The target is the PX domain of human Rho GTPase-activating protein 33. The site is a helical stretch flanked by proline-rich loops and nearby strands.

Target sequence: FGHIQLLLSPDREGPSLSGENELVFGVQVTCQGRSWPVLRSYDDFRSLDAHLHRCIFDRRFSCLPELPPPPEGARAAQMLVPLLLQYLETLSGLVDSNLNCGPVLTWMEL

The binder is an antibody Fv, starting from: VH: EVQLVQSGAEVKKPGASVKVSCKASGYTFTDYIMHWVRQAPGQGLEWIGGIVPYFRKPFYRRKFQGRVTMTADTSTSTVYMELSSLRSEDTAVYYCARTVSDESYSLAYWGQGTLVTVSS VL: DVQVTQSPSSLSASVGDRVTITCRSSQSINDFFDKDALSWYLHKPGKAPQLLIYEASTRASGVPDRFSGSGSGTDFTLTISSLQPEDFATYYCQQGYLGIITFGQGTKVEIK

Computed backbone of the complex, before any changes:
């Protein structure tokens, strides 16, 4: 099994789960020597967090940072970047390709 | 007008902690990241970290991880930076600084600076 | 973290001279905002730093036209077209890629 590495990227390539008018963040997924980009909104990250804590982790003992509701208006990107960097750095150490959670596999395009 | 007003100078002994405050006015406090930058005598500018006041979420330069705590009080529009286990090399002027816009990490607005002296 | 390196570390110049300072980042710093996250500051002892240029080439409010920034990707330049007496100071470049800030080591501009 291969550990999954997730890196925030400014590149805007890859499949998206979001509508065209949503702010999306590039994520480079690396597993077993292969790397591919995906595009995910903050709501997609919050969905991922919910699935991870339903399928894999216990919320009471999770080391993943909380992903709070987004601020109103268009100012989210600057405020979200530090949070998403920390989230992805932490998550990269915690999951591998043998996870048994369909929505998480779909999020990562595994 | 944007103003950042910092607490006054501090003299500390090695091993102590210091907490510097930065009171913001003239803008919506929760809309912008607040950063902390220091300059030791004869040295360049050094970024310590920042805080997203909307989320009360700090992020730190790795060098300071474990010694620094940043907090925000939205009711008073004030950010705090606490540095623990002080050493002589922590002697510096400490600045709070706000970004130029909500789409930039460039620091347009600076506090007046707080001199922290660490001496035996 | 992305590192930035300034050149030169110091220089001597006269009033009226054209001054050029370079900043090189260890990787591309084009960010989510589709802008190079590169800024230039002027710093004098006893004062807070003053933002001169942000997004590589955008002049901050109130900064004179003699200051200009250029470059993209990894190579950036601050130019002072005609140095004035108030411009003798230390200049810093700063990158802000993905919200992590690093400063160059500084360039001291001294009177000849």

Every structure and every effect on binding described here is computed, not measured. H: and L: mark the binder's heavy and light chains, each numbered sequentially, and residues without a prefix belong to the target.

In the starting model, CDR-H2 lies against Pro68, Pro71, Met79, Leu80 and Pro82. CDR-H1 and CDR-H3 meet Arg75 and Gln78, while the light chain covers a patch around Leu8, Pro10, Phe25 and Val81. Each mutant is made from and compared with the reference, the best design so far.

## Mutant 1

H:Val52→Ile/H:Thr99→Asn/H:Tyr105→Glu leaves predicted affinity about the same. The isoleucine keeps Met79 and reaches Pro82, and the glutamate hydrogen-bonds to Gln78, whose backbone the tyrosine held. Losses elsewhere, including the H:Arg62 salt bridge to Glu89, may offset any gain.

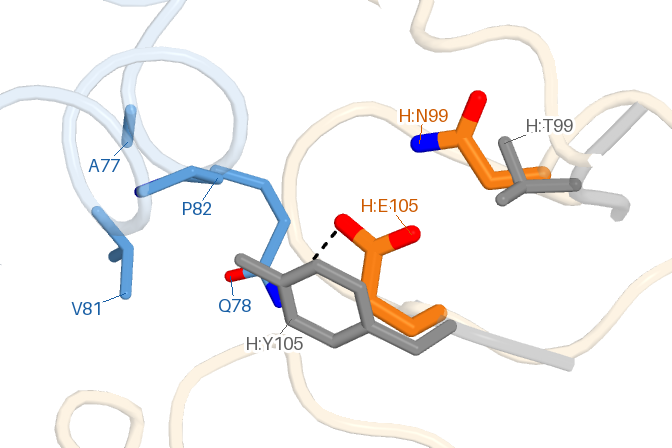
H:Tyr105→Glu and H:Thr99→Asn near Gln78, with old side chains gray, new ones orange and target residues blue. These views use one predicted model apiece and draw its polar contacts as dashes; some don't hold up in repeat predictions, and the text doesn't count them.

## Mutant 2

With H:Ile33→Thr/H:Phe59→Ile, predicted affinity is far lower. The threonine adds hydrogen bonds to Gln78, and H:Ile59 keeps Pro82 while reaching Leu85. These apparent gains do not explain the drop.

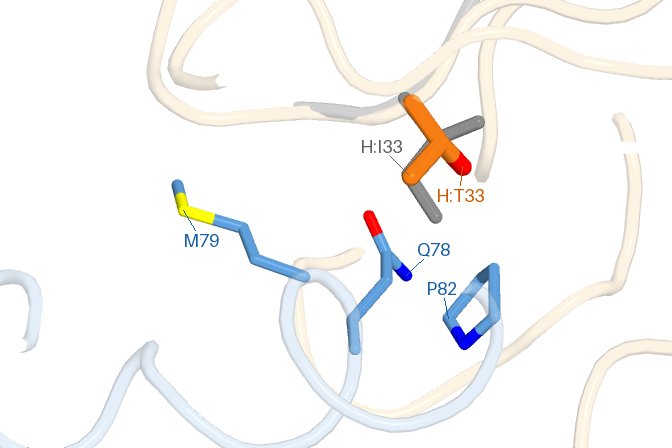
H:Ile33→Thr beside Gln78, Met79 and Pro82.

## Mutant 3

H:Phe59→Leu/H:Asp102→Phe is predicted to be harmless. Leucine still covers Pro82 and adds Gln86, so a ring seems dispensable there. H:Phe102 keeps the Arg75 contact and extends to Ala74.

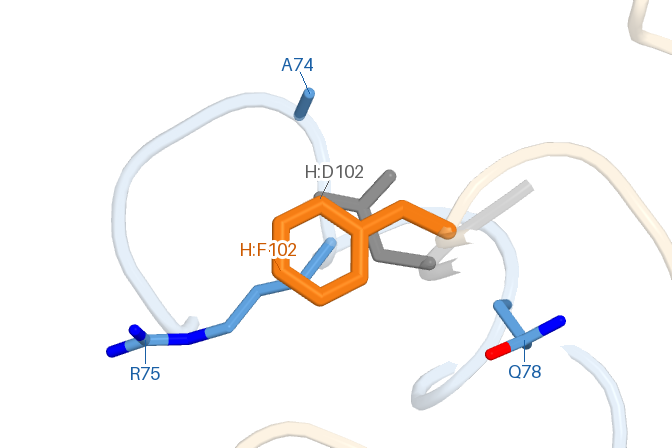
H:Asp102→Phe with Ala74, Arg75 and Gln78.

## Mutant 4

Predicted affinity decreases sharply with H:Val52→Leu/H:Tyr54→Ile. Both original residues rest on Met79, the tyrosine also on Pro71. The mutant cannot be placed reliably on the target, so disruption of that fit is only an inference.

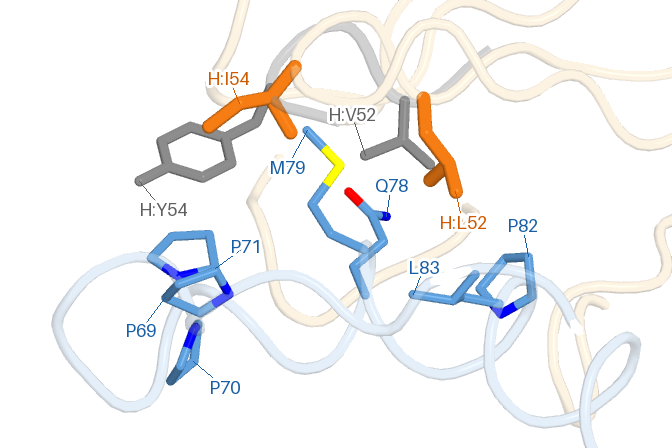
H:Val52→Leu/H:Tyr54→Ile with Pro71, Met79 and Pro82.

## Mutant 5

H:Lys57→Gln/L:Phe32→Trp is computed to be neutral. Glutamine preserves the hydrogen bond to Gln86. Tryptophan covers the same patch as phenylalanine and adds a bond to the Ser9 backbone, but H:Asp31 loses its salt bridge to Arg75.

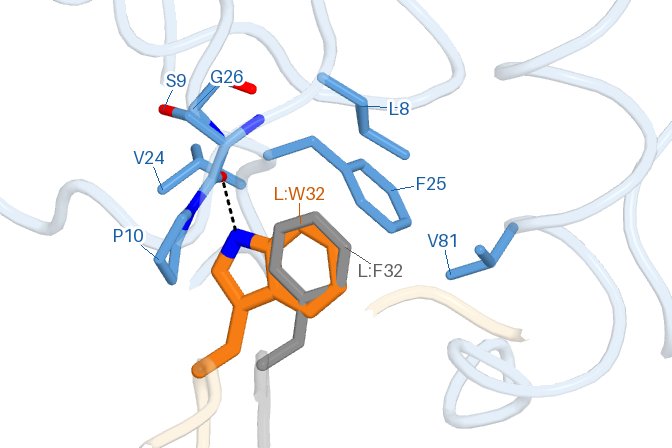
L:Phe32→Trp among Leu8, Ser9, Pro10 and Phe25.

## Mutant 6

With H:Lys57→Phe, predicted affinity increases, and this becomes the reference. The hydrogen bond to Gln86 gives way to a ring lying against Pro82, Leu83 and Gln86. This part of the helix is largely nonpolar, and covering it is probably worth more than the polar bond.

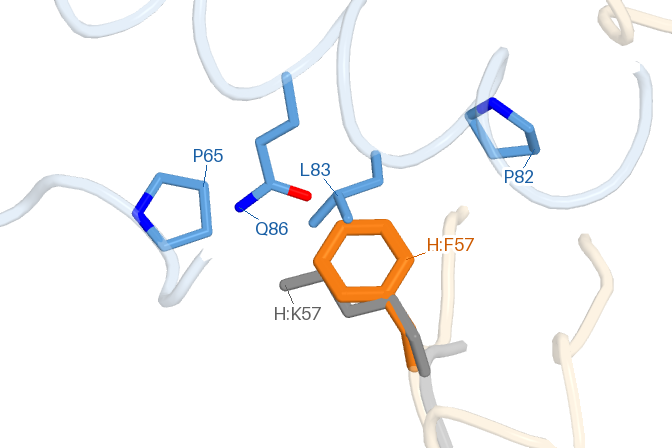
H:Lys57→Phe against Pro82, Leu83 and Gln86.

## Mutant 7

H:Phe57→Arg/H:Asp102→Glu/L:Asn30→Arg is computed to be slightly unfavorable. H:Arg57 trades the helix packing for a hydrogen bond to the Glu66 backbone, and H:Glu102 lacks the salt bridge that aspartate makes with Arg75 in this reference. Either could cost a little. L:Arg30, like the asparagine, only grazes Pro10.

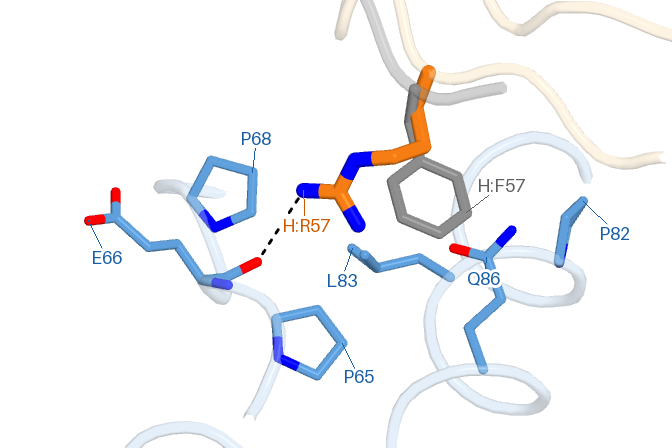
H:Phe57→Arg with Glu66, Pro82, Leu83 and Gln86.

## Mutant 8

H:Ser104→Lys leaves predicted affinity essentially unchanged. This residue bonds to Gln78 through its own backbone, which lysine does just as serine did.

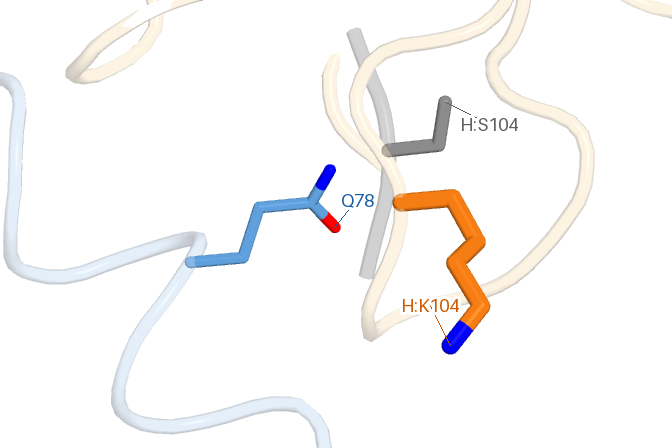
H:Ser104→Lys beside Gln78.

## Mutant 9

H:Glu103→Thr/L:Phe32→Met is predicted to be harmless. Methionine keeps Leu8, Pro10 and Phe25, giving up Ser9 and Val81 while gaining a backbone hydrogen bond to Arg12. H:103 stays at the margin of Gln78.

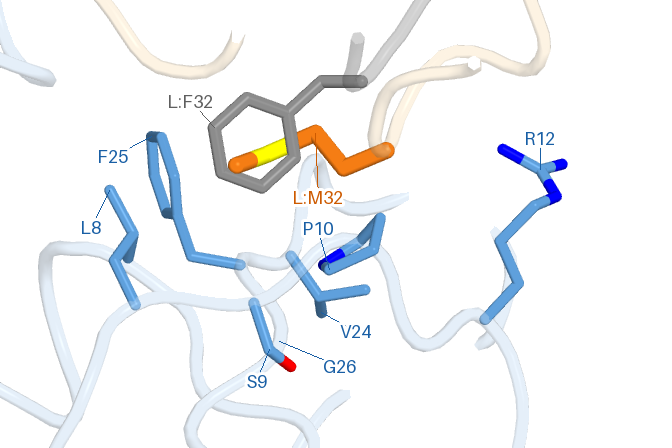
L:Phe32→Met with Leu8, Pro10, Arg12 and Phe25.

## Mutant 10

H:Val52→Phe/H:Phe57→Val/H:Asp102→Pro is predicted to be very harmful. Valine loses Pro82 and Gln86, and proline cannot form the Arg75 salt bridge. H:Phe52 reaches Pro71 while H:Phe55 leaves Met79 and Leu80, which suggests crowding, although the three effects cannot be separated.

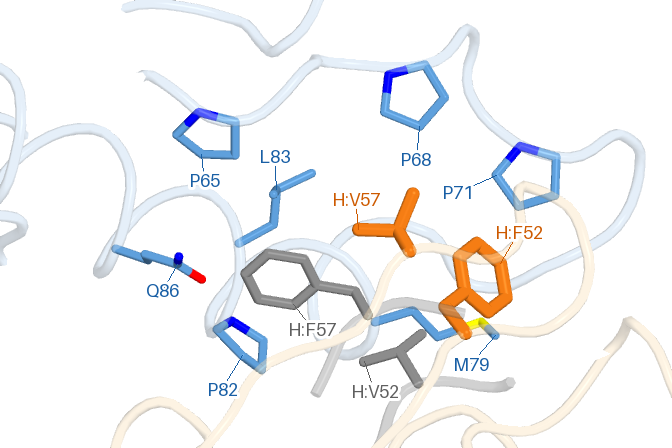
H:Phe57→Val and H:Val52→Phe with Pro68, Pro71, Met79 and Leu83.

## Mutant 11

For L:Asn30→Arg/L:Phe32→Met, predicted affinity is higher, and both mutations enter the reference. Methionine leaves Leu8, Ser9 and Pro10 to sit against Arg12, Phe25 and Val81, while L:Leu98 picks up Leu8 and Ser9. The arginine hardly reaches Pro10. Each mutation appeared earlier in other company without a gain, so the benefit may depend on the pairing.

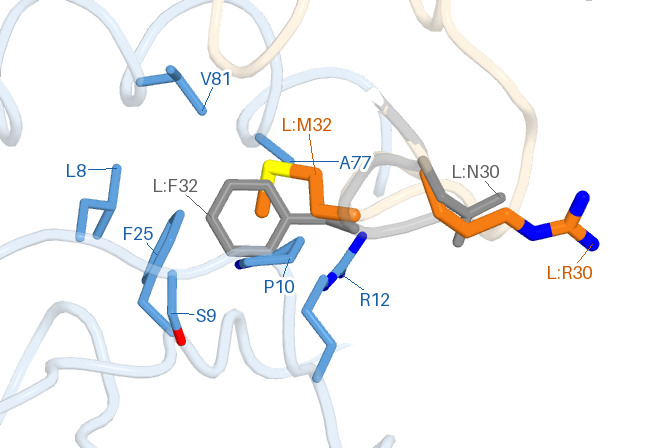
L:Asn30→Arg/L:Phe32→Met near Pro10, Arg12, Phe25 and Val81.

## Mutant 12

H:Asp102→Val/L:Met32→Phe/L:Leu98→Tyr is computed to be neutral. The tyrosine adds Val81, Leu85 and a bond to the Ser9 backbone, the phenylalanine shifts toward Pro15 and Leu23, and the valine adds Ala74. Perhaps balancing this, H:Ser101 and H:Tyr105 let go of Gln78.

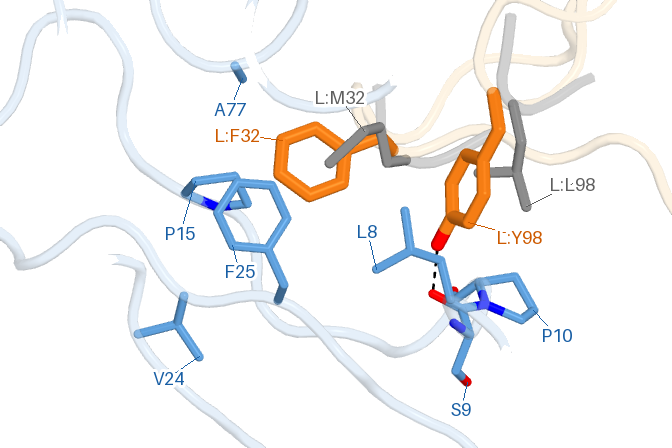
L:Met32→Phe and L:Leu98→Tyr with Leu8, Ser9, Pro15 and Phe25.

## Mutant 13

H:Thr99→Val/H:Val100→Leu/L:Tyr97→Leu is predicted to be slightly helpful, and all three are carried forward. Neither heavy-chain position has much target contact before or after, and L:Leu97 takes the tyrosine's place on Pro10. The effect may be indirect, since neighboring L:Leu98 now lies against Pro10, Val81 and Leu85.

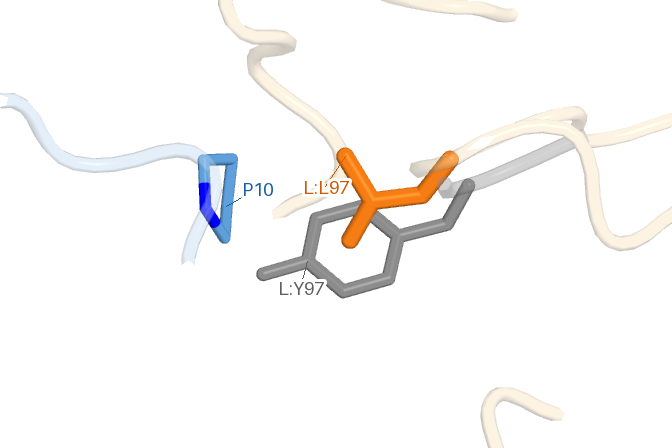
L:Tyr97→Leu beside Pro10.

## Mutant 14

With H:Tyr32→Ile/H:Ile33→Glu/H:Phe57→Leu, predicted affinity holds steady. H:Ile32 closes on Arg75, and H:Glu33 exchanges Gln78 packing for a salt bridge to that arginine. Leucine retains Pro82, Leu83 and Gln86, suggesting that nonpolar coverage matters more at H:57 than aromaticity.

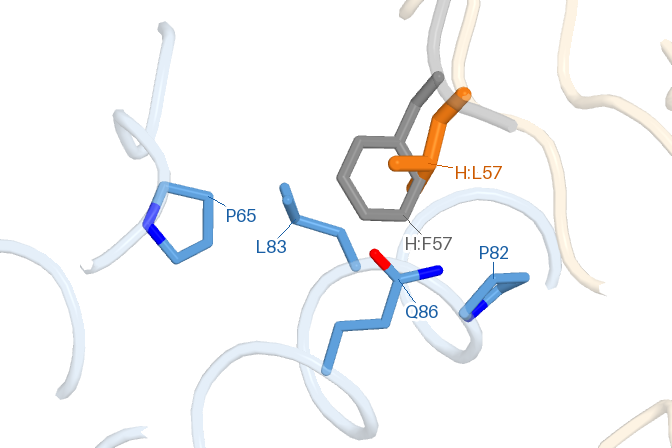
H:Phe57→Leu against Pro82, Leu83 and Gln86.

## Mutant 15

H:Val52→Phe/H:Asp102→Lys/L:Arg30→Phe is computed to be strongly unfavorable. The antibody shifts on the target, H:Phe52 loses Pro82, and both H:Tyr54 and H:Phe55 come off Met79. Lysine moves from Arg75 to Gly73 and Ala74, while L:Phe30 stays peripheral. Crowding at H:52 is again plausible, as is repulsion between the lysine and Arg75.

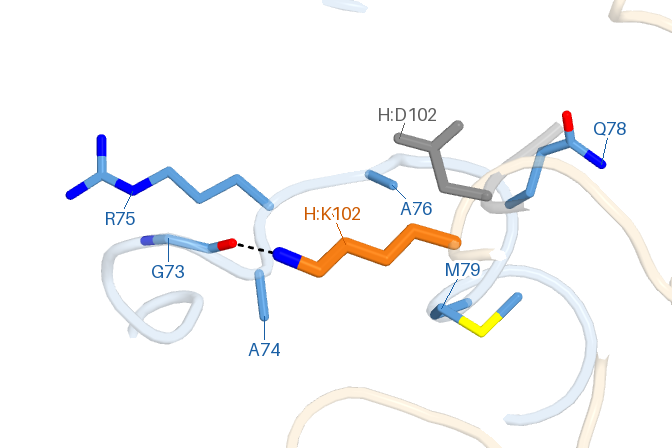
H:Asp102→Lys near Gly73, Ala74 and Arg75.

## Mutant 16

With H:Phe57→Lys/H:Asp102→Glu/L:Met32→Phe, predicted affinity decreases. Lysine regains its bond to Gln86 but uncovers Pro82 and Leu83, the likeliest cause given mutant 6. Glutamate stays on Arg75, and the broader contacts of L:Phe32 do not make up the difference.

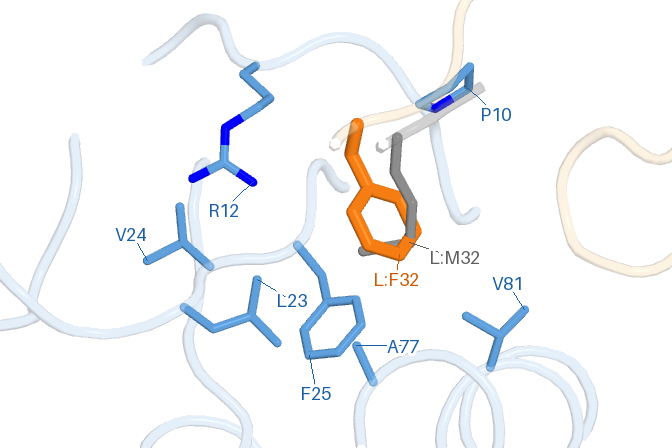
L:Met32→Phe among Pro10, Arg12, Leu23 and Phe25.

## Mutant 17

H:Asp102→Ala/H:Glu103→Asp is predicted to be harmful. Alanine largely releases Arg75, while H:Asp103 moves in to form a salt bridge with it and a backbone bond to Gln78. The cost may lie elsewhere, as H:Ile33 loses Gln78, H:Tyr54 loses Met79 and H:Arg62 loses Glu89.

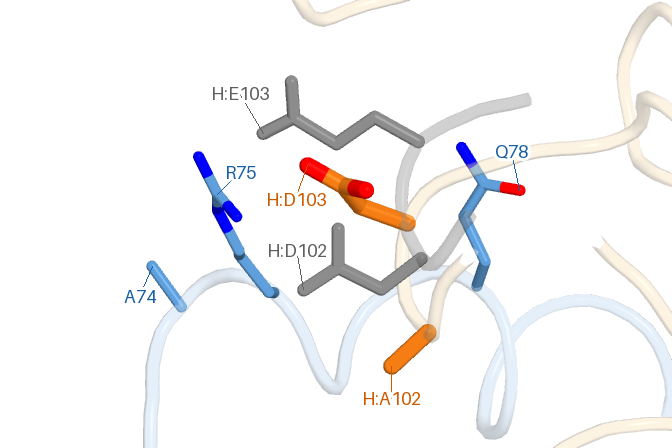
H:Asp102→Ala/H:Glu103→Asp with Ala74, Arg75 and Gln78.

## Mutant 18

H:Thr30→Trp makes little difference to predicted affinity. Like the threonine, the much larger tryptophan only brushes Met79, so its bulk appears to go unused.

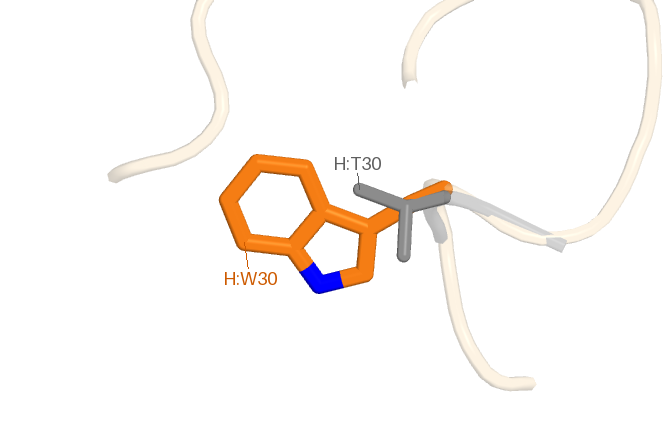
H:Thr30→Trp, with no target residue close enough to be drawn.

## Mutant 19

H:Asp31→Gln is computed to be neutral. In this reference the aspartate only skirts Arg75 and Met79, and glutamine is similarly marginal. H:Asp102 now forms a salt bridge with Arg75.

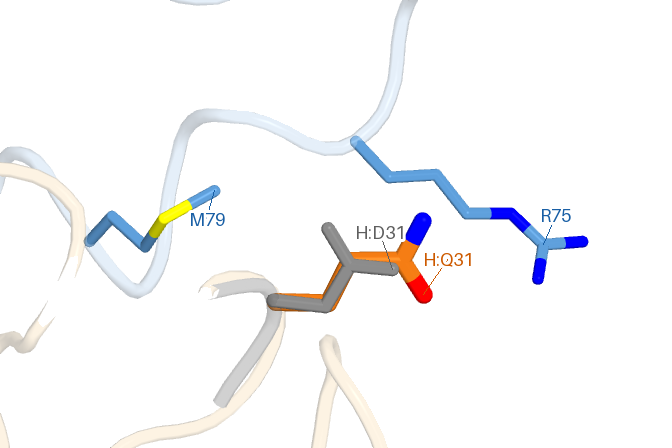
H:Asp31→Gln near Arg75 and Met79.

## The final design

The best design is mutant 13, with predicted affinity far higher than at the start and a confidently modelled interface. It carries H:Lys57→Phe/H:Thr99→Val/H:Val100→Leu and L:Asn30→Arg/L:Phe32→Met/L:Tyr97→Leu.

Final sequence: VH: EVQLVQSGAEVKKPGASVKVSCKASGYTFTDYIMHWVRQAPGQGLEWIGGIVPYFRFPFYRRKFQGRVTMTADTSTSTVYMELSSLRSEDTAVYYCARVLSDESYSLAYWGQGTLVTVSS VL: DVQVTQSPSSLSASVGDRVTITCRSSQSIRDMFDKDALSWYLHKPGKAPQLLIYEASTRASGVPDRFSGSGSGTDFTLTISSLQPEDFATYYCQQGLLGIITFGQGTKVEIK

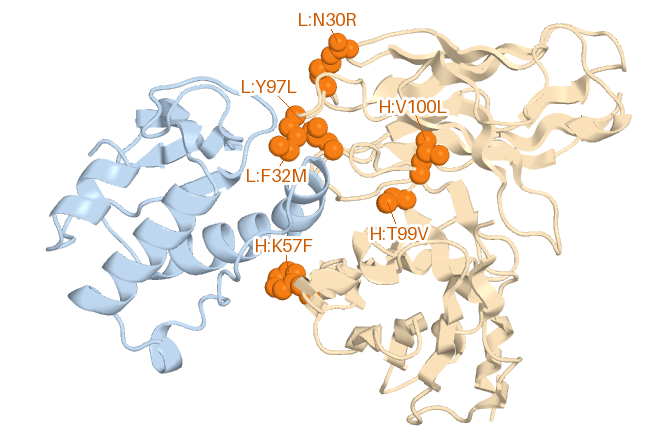
The final complex, with the target pale blue, the binder pale orange and side chains that differ from the start as orange spheres.

## What this target wants

The predictions favor nonpolar coverage of the helix and adjoining prolines. The clearest case is H:57, where phenylalanine covers Pro82 and Leu83 and leucine appears acceptable. Beside it, the favored design keeps H:Tyr54 and H:Phe55 on Pro71 and Met79, H:Phe59 on Pro82, and a compact, beta-branched residue at H:52, where isoleucine is tolerated in place of valine.

Gln78 is held by H:Ile33, H:Tyr105 and backbone hydrogen bonds from CDR-H3, while H:102, against Arg75, accepts aspartate, valine or phenylalanine. On the light chain, the predictions favor L:Met32 on Phe25, paired with L:Arg30, and leucines at L:97 and L:98 that together cover Leu8, Pro10, Val81 and Leu85.

They argue against lysine or arginine at H:57, against the H:Ile33→Thr/H:Phe59→Ile pair, and against leucine or phenylalanine at H:52, although those two were only tried alongside other mutations. An extra hydrogen bond or salt bridge is no reliable route to higher predicted affinity here, especially when it comes at the expense of nonpolar packing.